Designing a helical minibinder against a Dabb family protein

The starting design is an 80-residue minibinder with four helices, and its target is a Dabb family protein from Balneolales. All structures and binding outcomes here come from computation, and none has been measured.

Target sequence: MILHSVFFYLKKDAPENTAEEMQKDIKEKLSKIDSVKTIWAGPPEGIDRDVVDNDYTMSLHAQFEDLAALQRYQSDPLHVAFVEKYKPAFQEIRVFDTRIS

Starting binder sequence: MSLLEELERVIRRARNREDRRALRRFLRLARQALRAMNRGNKRRAHSNFRQMMRISDRFPEALRNDPASEIMTMVLSYLI

The two are predicted to dock like this:
């Protein structure tokens, strides 16, 4: 099983509500993609410790049965639409794919 | 017509020399990203995408076209 984690760093000039809209779209639209076992999103908690990265604006975390399931998610029209809608706001993106039991 | 061929047509119509150079660099990176995707090389595709994004940010008028936008969405969707 794969935990797919995406950390979005938005541009400073992105519309003020962009992160909230992303979180809503992840919960309501990406969650409907058949290959998604679980999905959730949220901003950094903001814990002030040296090793904590609080610089991202929004994160997405989804579980997939295997690589093929992740690939079906990435090519799904709902995912493509999400990427197209928010792409103009992205400054940087970091992706971590974790093997979980 | 492929997205790369459509982008080549945009490049030929660019009136500004600086914009044409930016578009040609973008096209080269797009080809590399698509090849990296075909080989399953996410790290290379991601590196190419970051450079494409920097060009788009620096030359927003030149890169404001449907083929460029569609290519970037395709590559980014593969990555995230």
């Amino acid at each position: 099983m794969i935990l797919h984690s995406v950390f979005f760093y938005l541009k400073k000039d992105a519309p003020e509500n962009t992160a909230e809209e992303m979180q809503k779209d992840i919960k309501e639209k990406l969650s409907k993609i058949d290959s998604v076992k679980t999905i959730w999103a949220g901003p950094p908690e903001g814990i002030d410790r040296d090793v904590v990265d609080n610089d991202y604006t929004m994160s997405l975390h989804a579980q997939f049965e295997d690589l093929a399931a992740l690939q079906r998610y990435q090519s799904d029209p709902l995912h493509v639409a999400f990427v197209e809608k928010y792409k103009p706001a992205f400054q940087e993106i970091r992706v971590f794919d974790t093997r979980i039991s | 017509m492929s997205l790369l061929e459509e982008l080549e047509r945009v490049i030929r119509r660019a009136r500004n020399r600086e914009d044409r150079r930016a578009l040609r660099r973008f096209l080269r990176l797009a080809r590399q990203a698509l090849r990296a995707m075909n080989r399953g090389n996410k790290r290379r595709a991601h590196s190419n995408f970051r450079q494409m994004m920097r060009i788009s940010d620096r030359f927003p008028e030149a890169l404001r076209n449907d083929p460029a936008s569609e290519i970037m969405t395709m590559v980014l969707s593969y990555l995230i």

The binder faces the target with helices 3 and 4. From helix 3, Arg50 forms a salt bridge with target Glu92, and Asp57 forms one with target Lys11. Along helix 4, Ser69 hydrogen-bonds to target Lys87, Met72 rests against that lysine, and Thr73 lies against target Glu84. Leu76 nestles among target Val83, Lys87, Phe90 and Ile93, and the backbone of Tyr78 hydrogen-bonds to target Gln74. The terminal Ile80 hydrogen-bonds through its backbone to target His4 and His79, with its side chain among target Val6, Phe8, Val83, Ile93 and Val95.

Each step makes one mutation in the template, meaning the best binder so far, and compares the variant with it.

Step 1 is Met53Asn, in helix 3. Of the template and this variant, the better predicted binder is the template. Met53 only grazes target Phe90 and Gln91, whereas asparagine makes a hydrogen bond to the backbone of target Phe90. A polar group gives up bonds to water when it enters an interface, so the new bond may not repay that cost and the loss of a nonpolar side chain. Met53 stays.

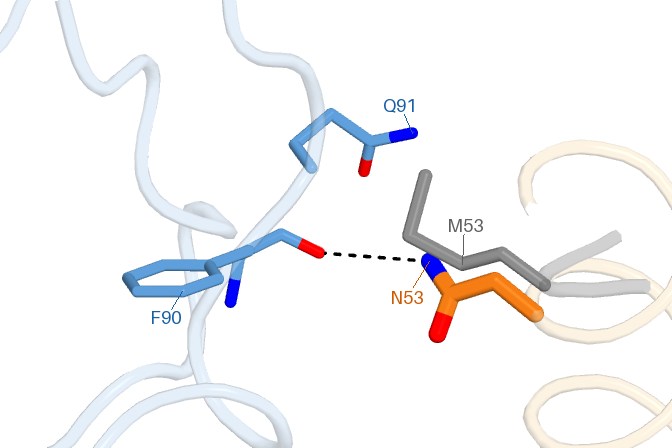
Met53Asn beside target Phe90 and Gln91, with the old side chain in gray, the new one in orange and target residues in blue. In every panel, a dashed line is a polar contact in that particular model; the description keeps to bonds found in a majority of the models.

Step 2 is Phe49Trp, also in helix 3, and the model expects binding to rise. Phenylalanine has no lasting contact with the target, but the larger indole ring reaches target Phe90. Nearby, binder His46 gains a hydrogen bond to target Glu92 and contact with target Ile93, and binder Arg50 now lies against the glutamate. Binder Leu76 loses contact with target Ile93, and binder Ile80 with target Val95. The likely explanation is that tryptophan fills a gap and seats helix 3 more snugly. This variant becomes the template.

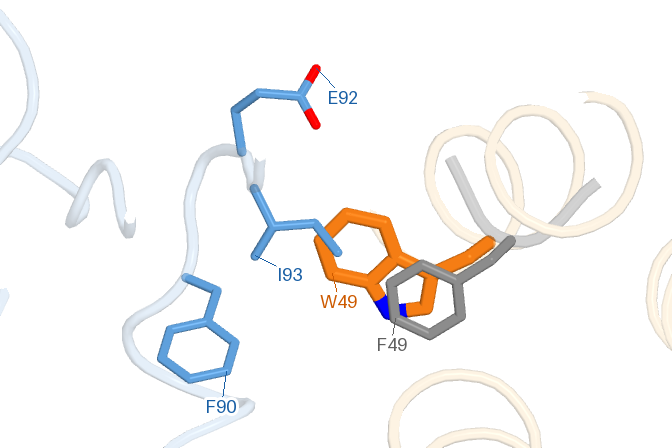
Phe49Trp with target Phe90, Glu92 and Ile93.

Step 3 is Asp66Pro, in helix 4. What it does, basically, is boost predicted binding. Neither residue holds a contact with the target, although binder Ile80 now touches target Phe90. Proline restricts the backbone and is often comfortable at the start of a helix, so it may steady helix 4, but the contacts do not establish this. The template now carries both Trp49 and Pro66.

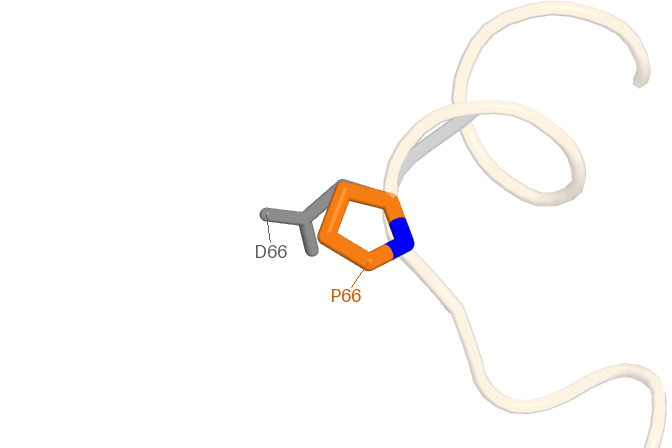
Asp66Pro, with no target residue near enough to draw.

Step 4 is Asn48Leu, in helix 3. Between the template and the variant, neither is the clearly better binder in the prediction. Leucine generally suits a helix better than asparagine, but neither side chain engages the target here, and the template keeps Asn48.

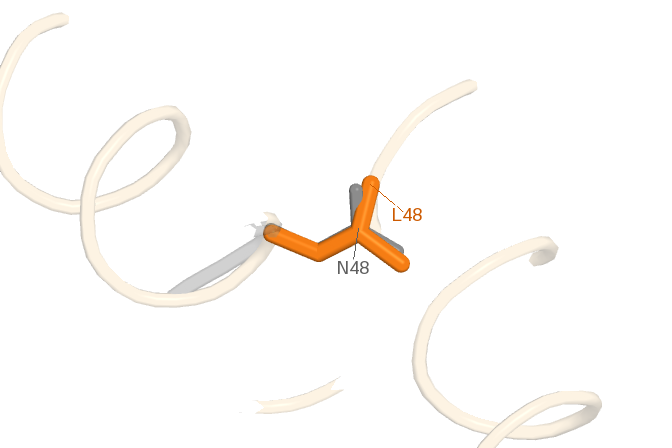
Asn48Leu, with no target residue in range.

Step 5 is Leu76Ala, in helix 4, and the model expects binding to fall sharply. Leucine fits against target Val83, Phe90 and Lys87, whose long side chain is nonpolar up to its tip. Alanine merely brushes the valine. Among other shifts, binder Trp49, Met53 and Ser69 lose contacts with target Glu92, Gln91 and Lys87, respectively. Removing most of the side chain probably leaves a hollow in this hydrophobic patch and unsettles both helices. Leu76 stays.

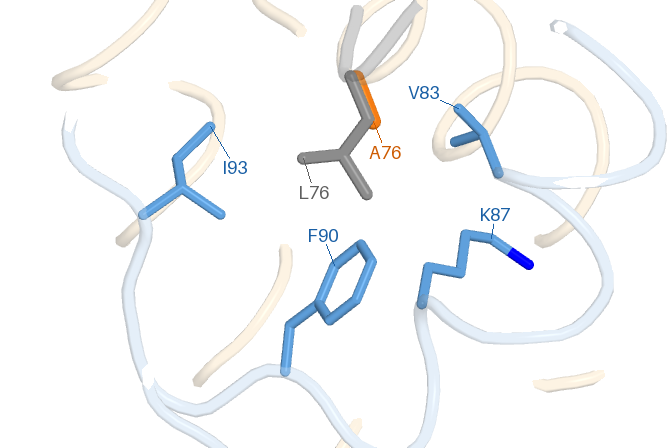
Leu76Ala among target Val83, Lys87, Phe90 and Ile93.

Step 6 is Arg50Asn, in helix 3. Its predicted effect is to reduce binding greatly. Short, neutral asparagine cannot keep the salt bridge to target Glu92 and finds no other stable partner. Binder His46 also lets go of target Glu92 and Ile93, and binder Trp49 leaves target Phe90, though binder Ile80 regains target Val95. The long, positive arginine seems to hold its neighbors against the target, and it is retained.

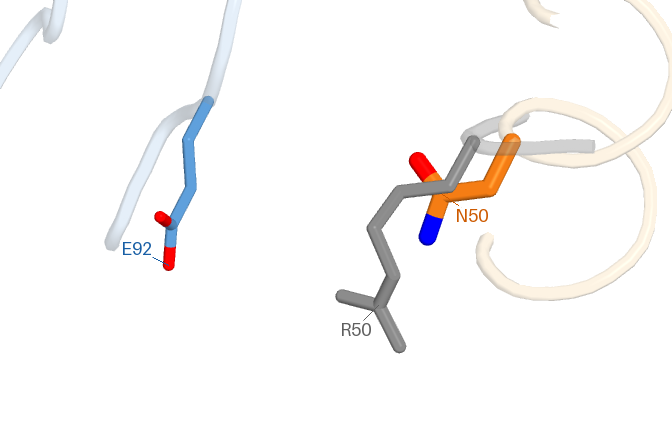
Arg50Asn next to target Glu92.

Step 7 is Glu70Ala, in helix 4. Neither the template nor the variant comes out ahead in predicted binding. Although this helix runs along the interface, position 70 makes no regular contact with either side chain, so its negative charge appears dispensable. The template is unchanged.

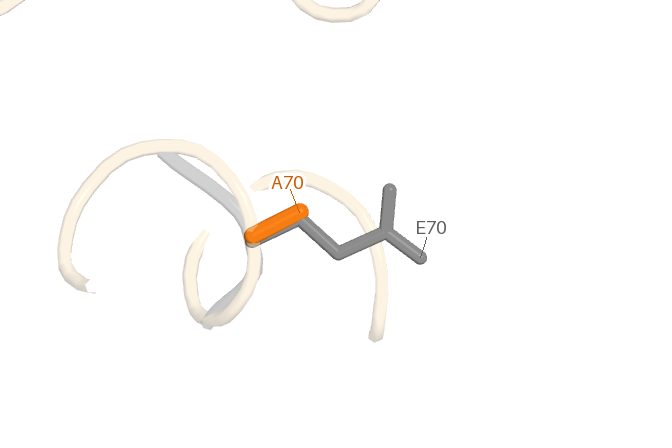
Glu70Ala, with no target residue close enough to show.

Step 8 is Arg9Glu, in helix 1, and the model expects binding to hold. Neither residue engages the target. Reversing a charge is a drastic chemical change, but away from the interface it seems to matter little. Arg9 remains.

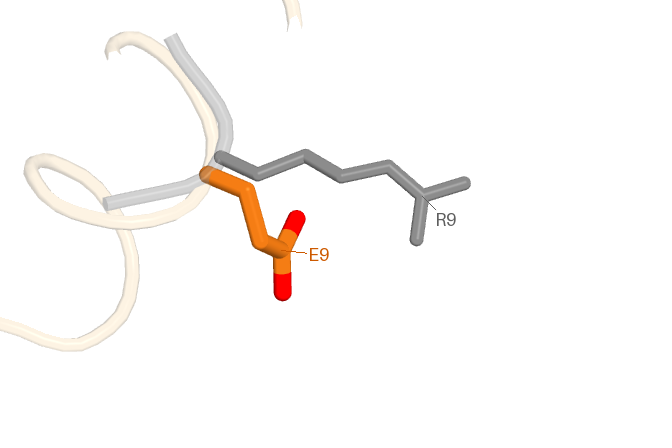
Arg9Glu, with no target residue nearby to draw.

Step 9 is Phe26Tyr, in helix 2, which essentially leaves predicted binding as it was. The ring makes no persistent target contact with or without the hydroxyl. Elsewhere, binder Ser69 loses its hydrogen bond to target Lys87, and binder Arg64 approaches the similarly charged target Lys11. Those shifts bring no evident penalty here, so not every changed contact changes the outcome. The template keeps Phe26.

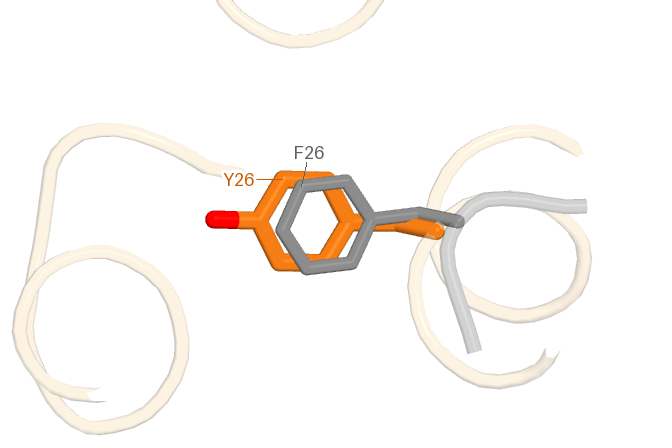
Phe26Tyr, with no target residue within drawing range.

Step 10 is Tyr78Phe, near the end of helix 4. Of the template and this variant, neither is predicted to be the better binder. The hydrogen bond to target Gln74 comes from the binder's backbone, and phenylalanine preserves it. The tyrosine hydroxyl therefore appears to contribute little. Tyr78 stays.

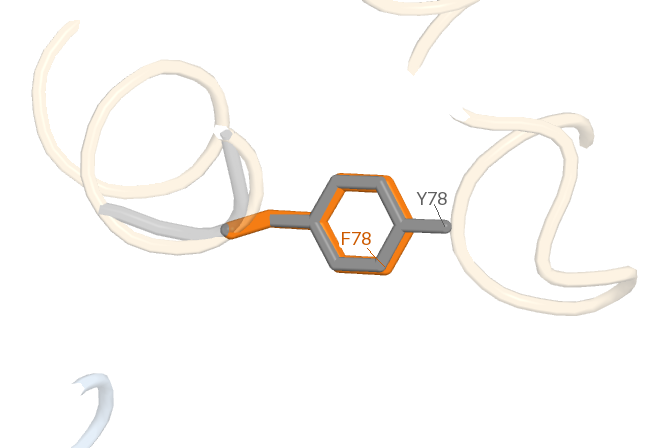
Tyr78Phe, with no target residue close enough to be drawn.

Step 11 is Lys42Leu, in helix 3, and the model expects binding to fall. Lysine makes only glancing contact with target Asp97, and leucine loses even that. Binder Trp49 also parts from target Glu92, and binder Ile80 from target Phe90. Opposite charges attract without a fixed salt bridge, so the lysine may help through its proximity to the aspartate. It is kept.

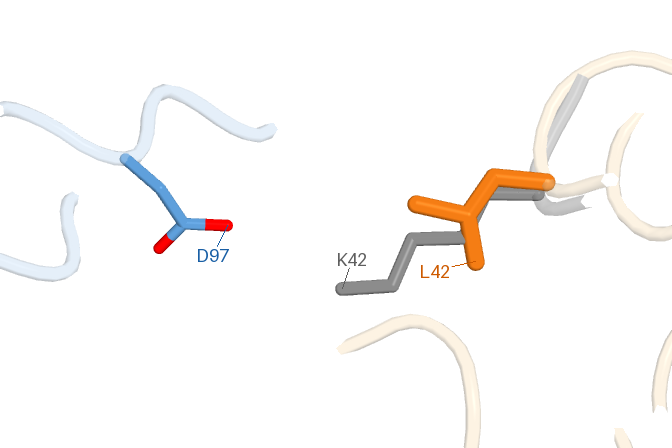
Lys42Leu near target Asp97.

Step 12 is Ser77Asn, in helix 4. What this does, in the model, is reduce binding. Serine lightly touches target Gln74, His79, Val80 and Val83. Asparagine presses against the histidine and both valines and hydrogen-bonds to the histidine, while binder Ser69 loses its bond to target Lys87 and binder Arg64 nears target Lys11. The extra local contacts may reflect crowding, with a larger polar group forced into a tight, partly nonpolar space. Ser77 stays.

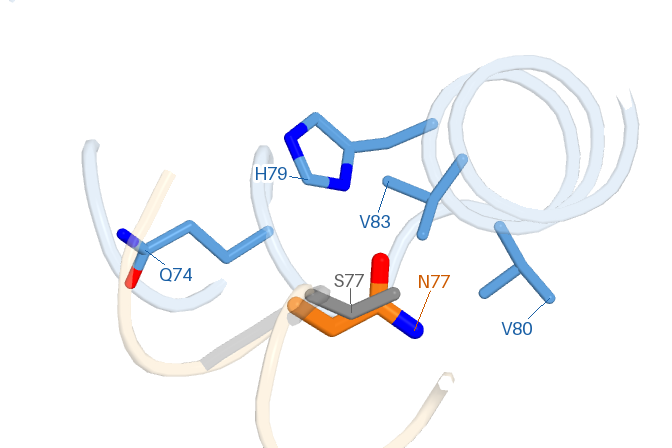
Ser77Asn among target Gln74, His79, Val80 and Val83.

Step 13 is Arg50His, in helix 3. Of the two designs, the template is the better predicted binder. Histidine hydrogen-bonds to target Glu92, but the salt bridge is gone, as are the contacts of binder Trp49, Leu79 and Ile80 with target Glu92, Ile93 and Phe90, respectively. Histidine is shorter than arginine and mostly uncharged at neutral pH. Its hydrogen bond may explain why the drop is milder than with asparagine. The template keeps Arg50.

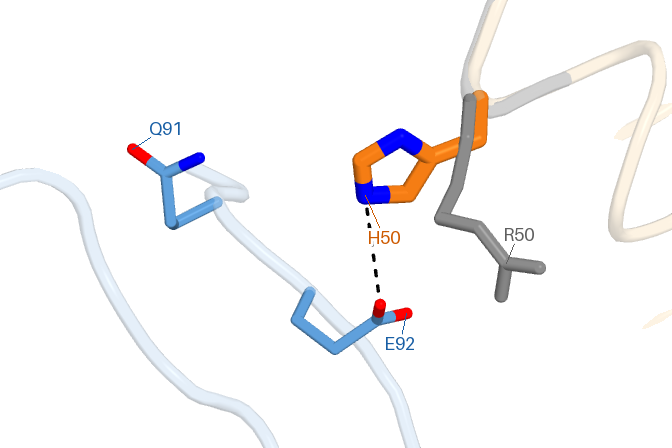
Arg50His with target Gln91 and Glu92.

Step 14 is Tyr78Asn, in helix 4, and the model expects binding to fall steeply. The backbone hydrogen bond to target Gln74 gives way to a faint touch, and neighboring binder Leu79 loses target Ile93. Since phenylalanine is tolerated here, the aromatic ring seems to be what matters. It may support the end of the helix and position the backbone, which small, polar asparagine would do poorly. Tyr78 is retained.

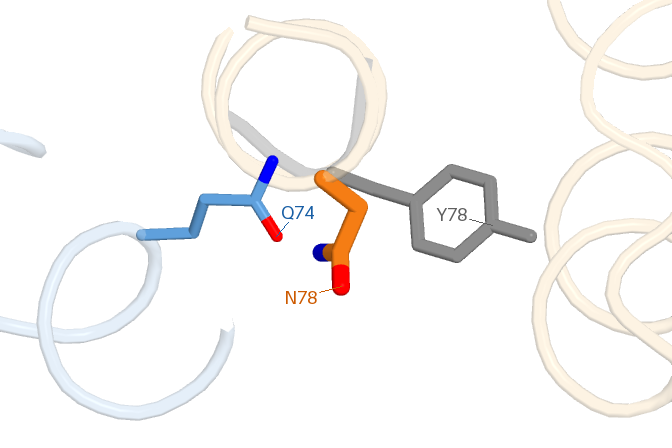
Tyr78Asn beside target Gln74.

Step 15 is Ile80Thr, at the binder's C-terminus. Basically, it leaves predicted binding where it was. Threonine keeps the backbone hydrogen bond to target His4, still hydrogen-bonds to target His79 and still rests on target Ile93. It gives up contact with target Val6, Phe8, Val83 and Phe90. The contacts do not readily explain why so much nonpolar packing can be spared, though the surviving hydrogen bonds may be enough to secure the terminus. Ile80 remains in the template.

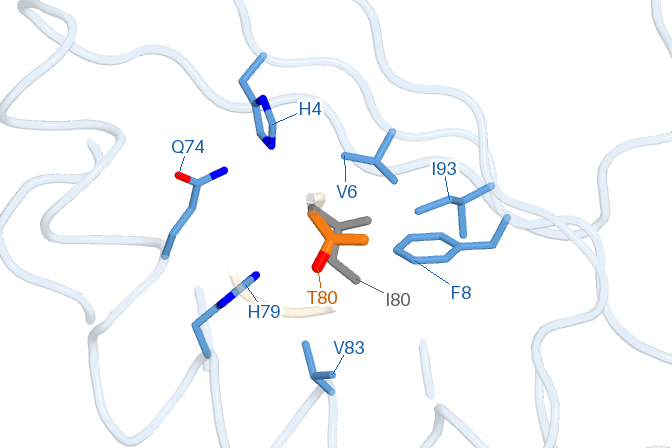
Ile80Thr with target His4, Val6, Phe8, Gln74, His79, Val83 and Ile93.

Step 16 is Met72Glu, in helix 4. Between the template and the variant, the prediction favors the template. Both side chains lie against target Lys87, and glutamate adds a salt bridge to it. However, binder Ser69 now bonds to that lysine through its backbone instead of its side chain, binder Arg64 nears target Lys11, and binder Trp49 and Leu79 lose target Glu92 and Ile93. Methionine's nonpolar cover for the lysine's stalk may be worth more than an ion pair competing with water. Met72 stays.

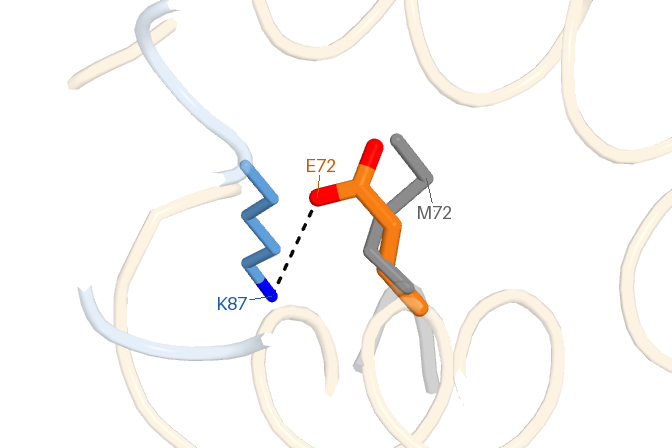
Met72Glu against target Lys87.

Step 17 is Arg50Glu, in helix 3, and the model expects binding to fall a long way. Glutamate makes no lasting target contact. As with asparagine, binder His46 loses target Glu92 and Ile93 and binder Trp49 loses target Phe90, while here binder Leu76 regains target Ile93. Repulsion from target Glu92 may contribute, but neutral asparagine also fares far worse than arginine, so losing the link to that glutamate is the simpler explanation. Arg50 is kept.

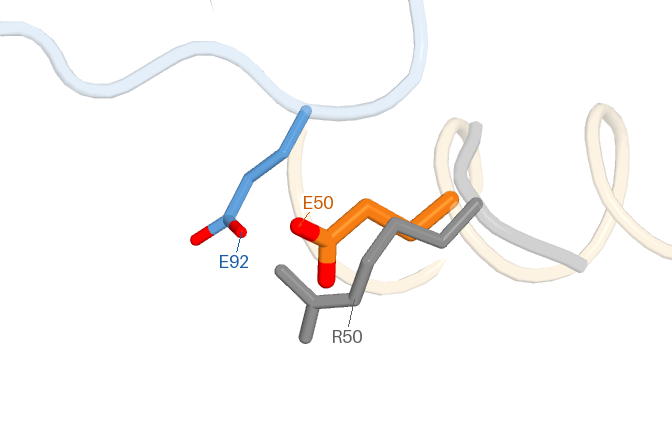
Arg50Glu near target Glu92.

Step 18 is Thr73Glu, in helix 4. What it does is reduce predicted binding by a large margin. In the template, threonine sits against target Val83 and Glu84 and hydrogen-bonds to target Glu84 and Lys87. Glutamate spreads across these residues and target Val80, but it loses the hydrogen bonds and brings its negative charge close to target Glu84. Repulsion and lost bonding probably outweigh the broader contact. Thr73 stays.

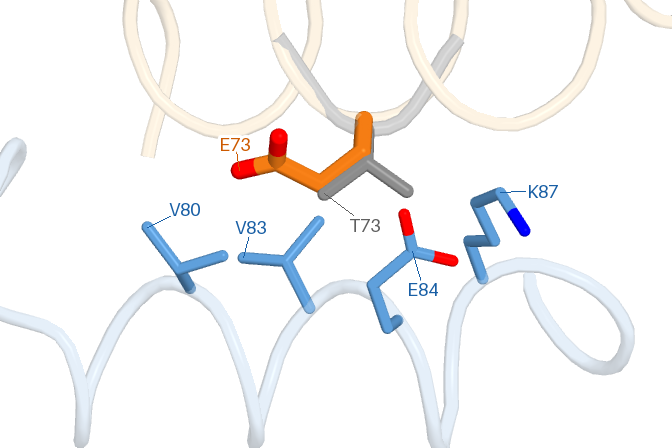
Thr73Glu among target Val80, Val83, Glu84 and Lys87.

The best design overall is the template from step 3, which carries Phe49Trp and Asp66Pro. It is predicted to bind better than the starting design, and the model is confident in its interface.

Final binder sequence: MSLLEELERVIRRARNREDRRALRRFLRLARQALRAMNRGNKRRAHSNWRQMMRISDRFPEALRNPPASEIMTMVLSYLI

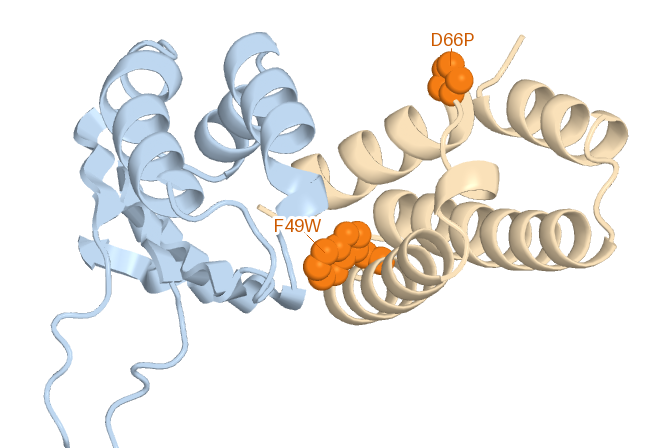
The final complex, with the target in pale blue, the binder in pale orange and the mutated side chains, Trp49 and Pro66, as orange spheres.

On helix 3, the predictions favor a long, positive side chain at binder position 50 to pair with target Glu92, and arginine beats asparagine, histidine and glutamate there. They favor a large aromatic at 49 to reach target Phe90, methionine over asparagine at 53, and lysine over leucine at 42, near target Asp97. Binder His46, Asp57, Ser69 and Leu79 also contribute contacts, but their side-chain preferences are untested.

On helix 4, the predictions favor a substantial hydrophobic side chain at 76 for the patch around target Val83, Lys87 and Phe90. They also favor nonpolar methionine at 72, a compact hydrogen-bonding threonine at 73, a small residue at 77, an aromatic ring at 78 and proline at 66. Position 80 accepts isoleucine or threonine, both bonding to target His4 and His79, and the mutations tried at 9, 26, 48 and 70 make little difference. The changes to avoid, by these predictions, are shrinking Leu76, stripping the ring from Tyr78, placing acidic side chains at 50, 72 or 73, and trading a well-fitting residue for a polar one just to gain a hydrogen bond or salt bridge.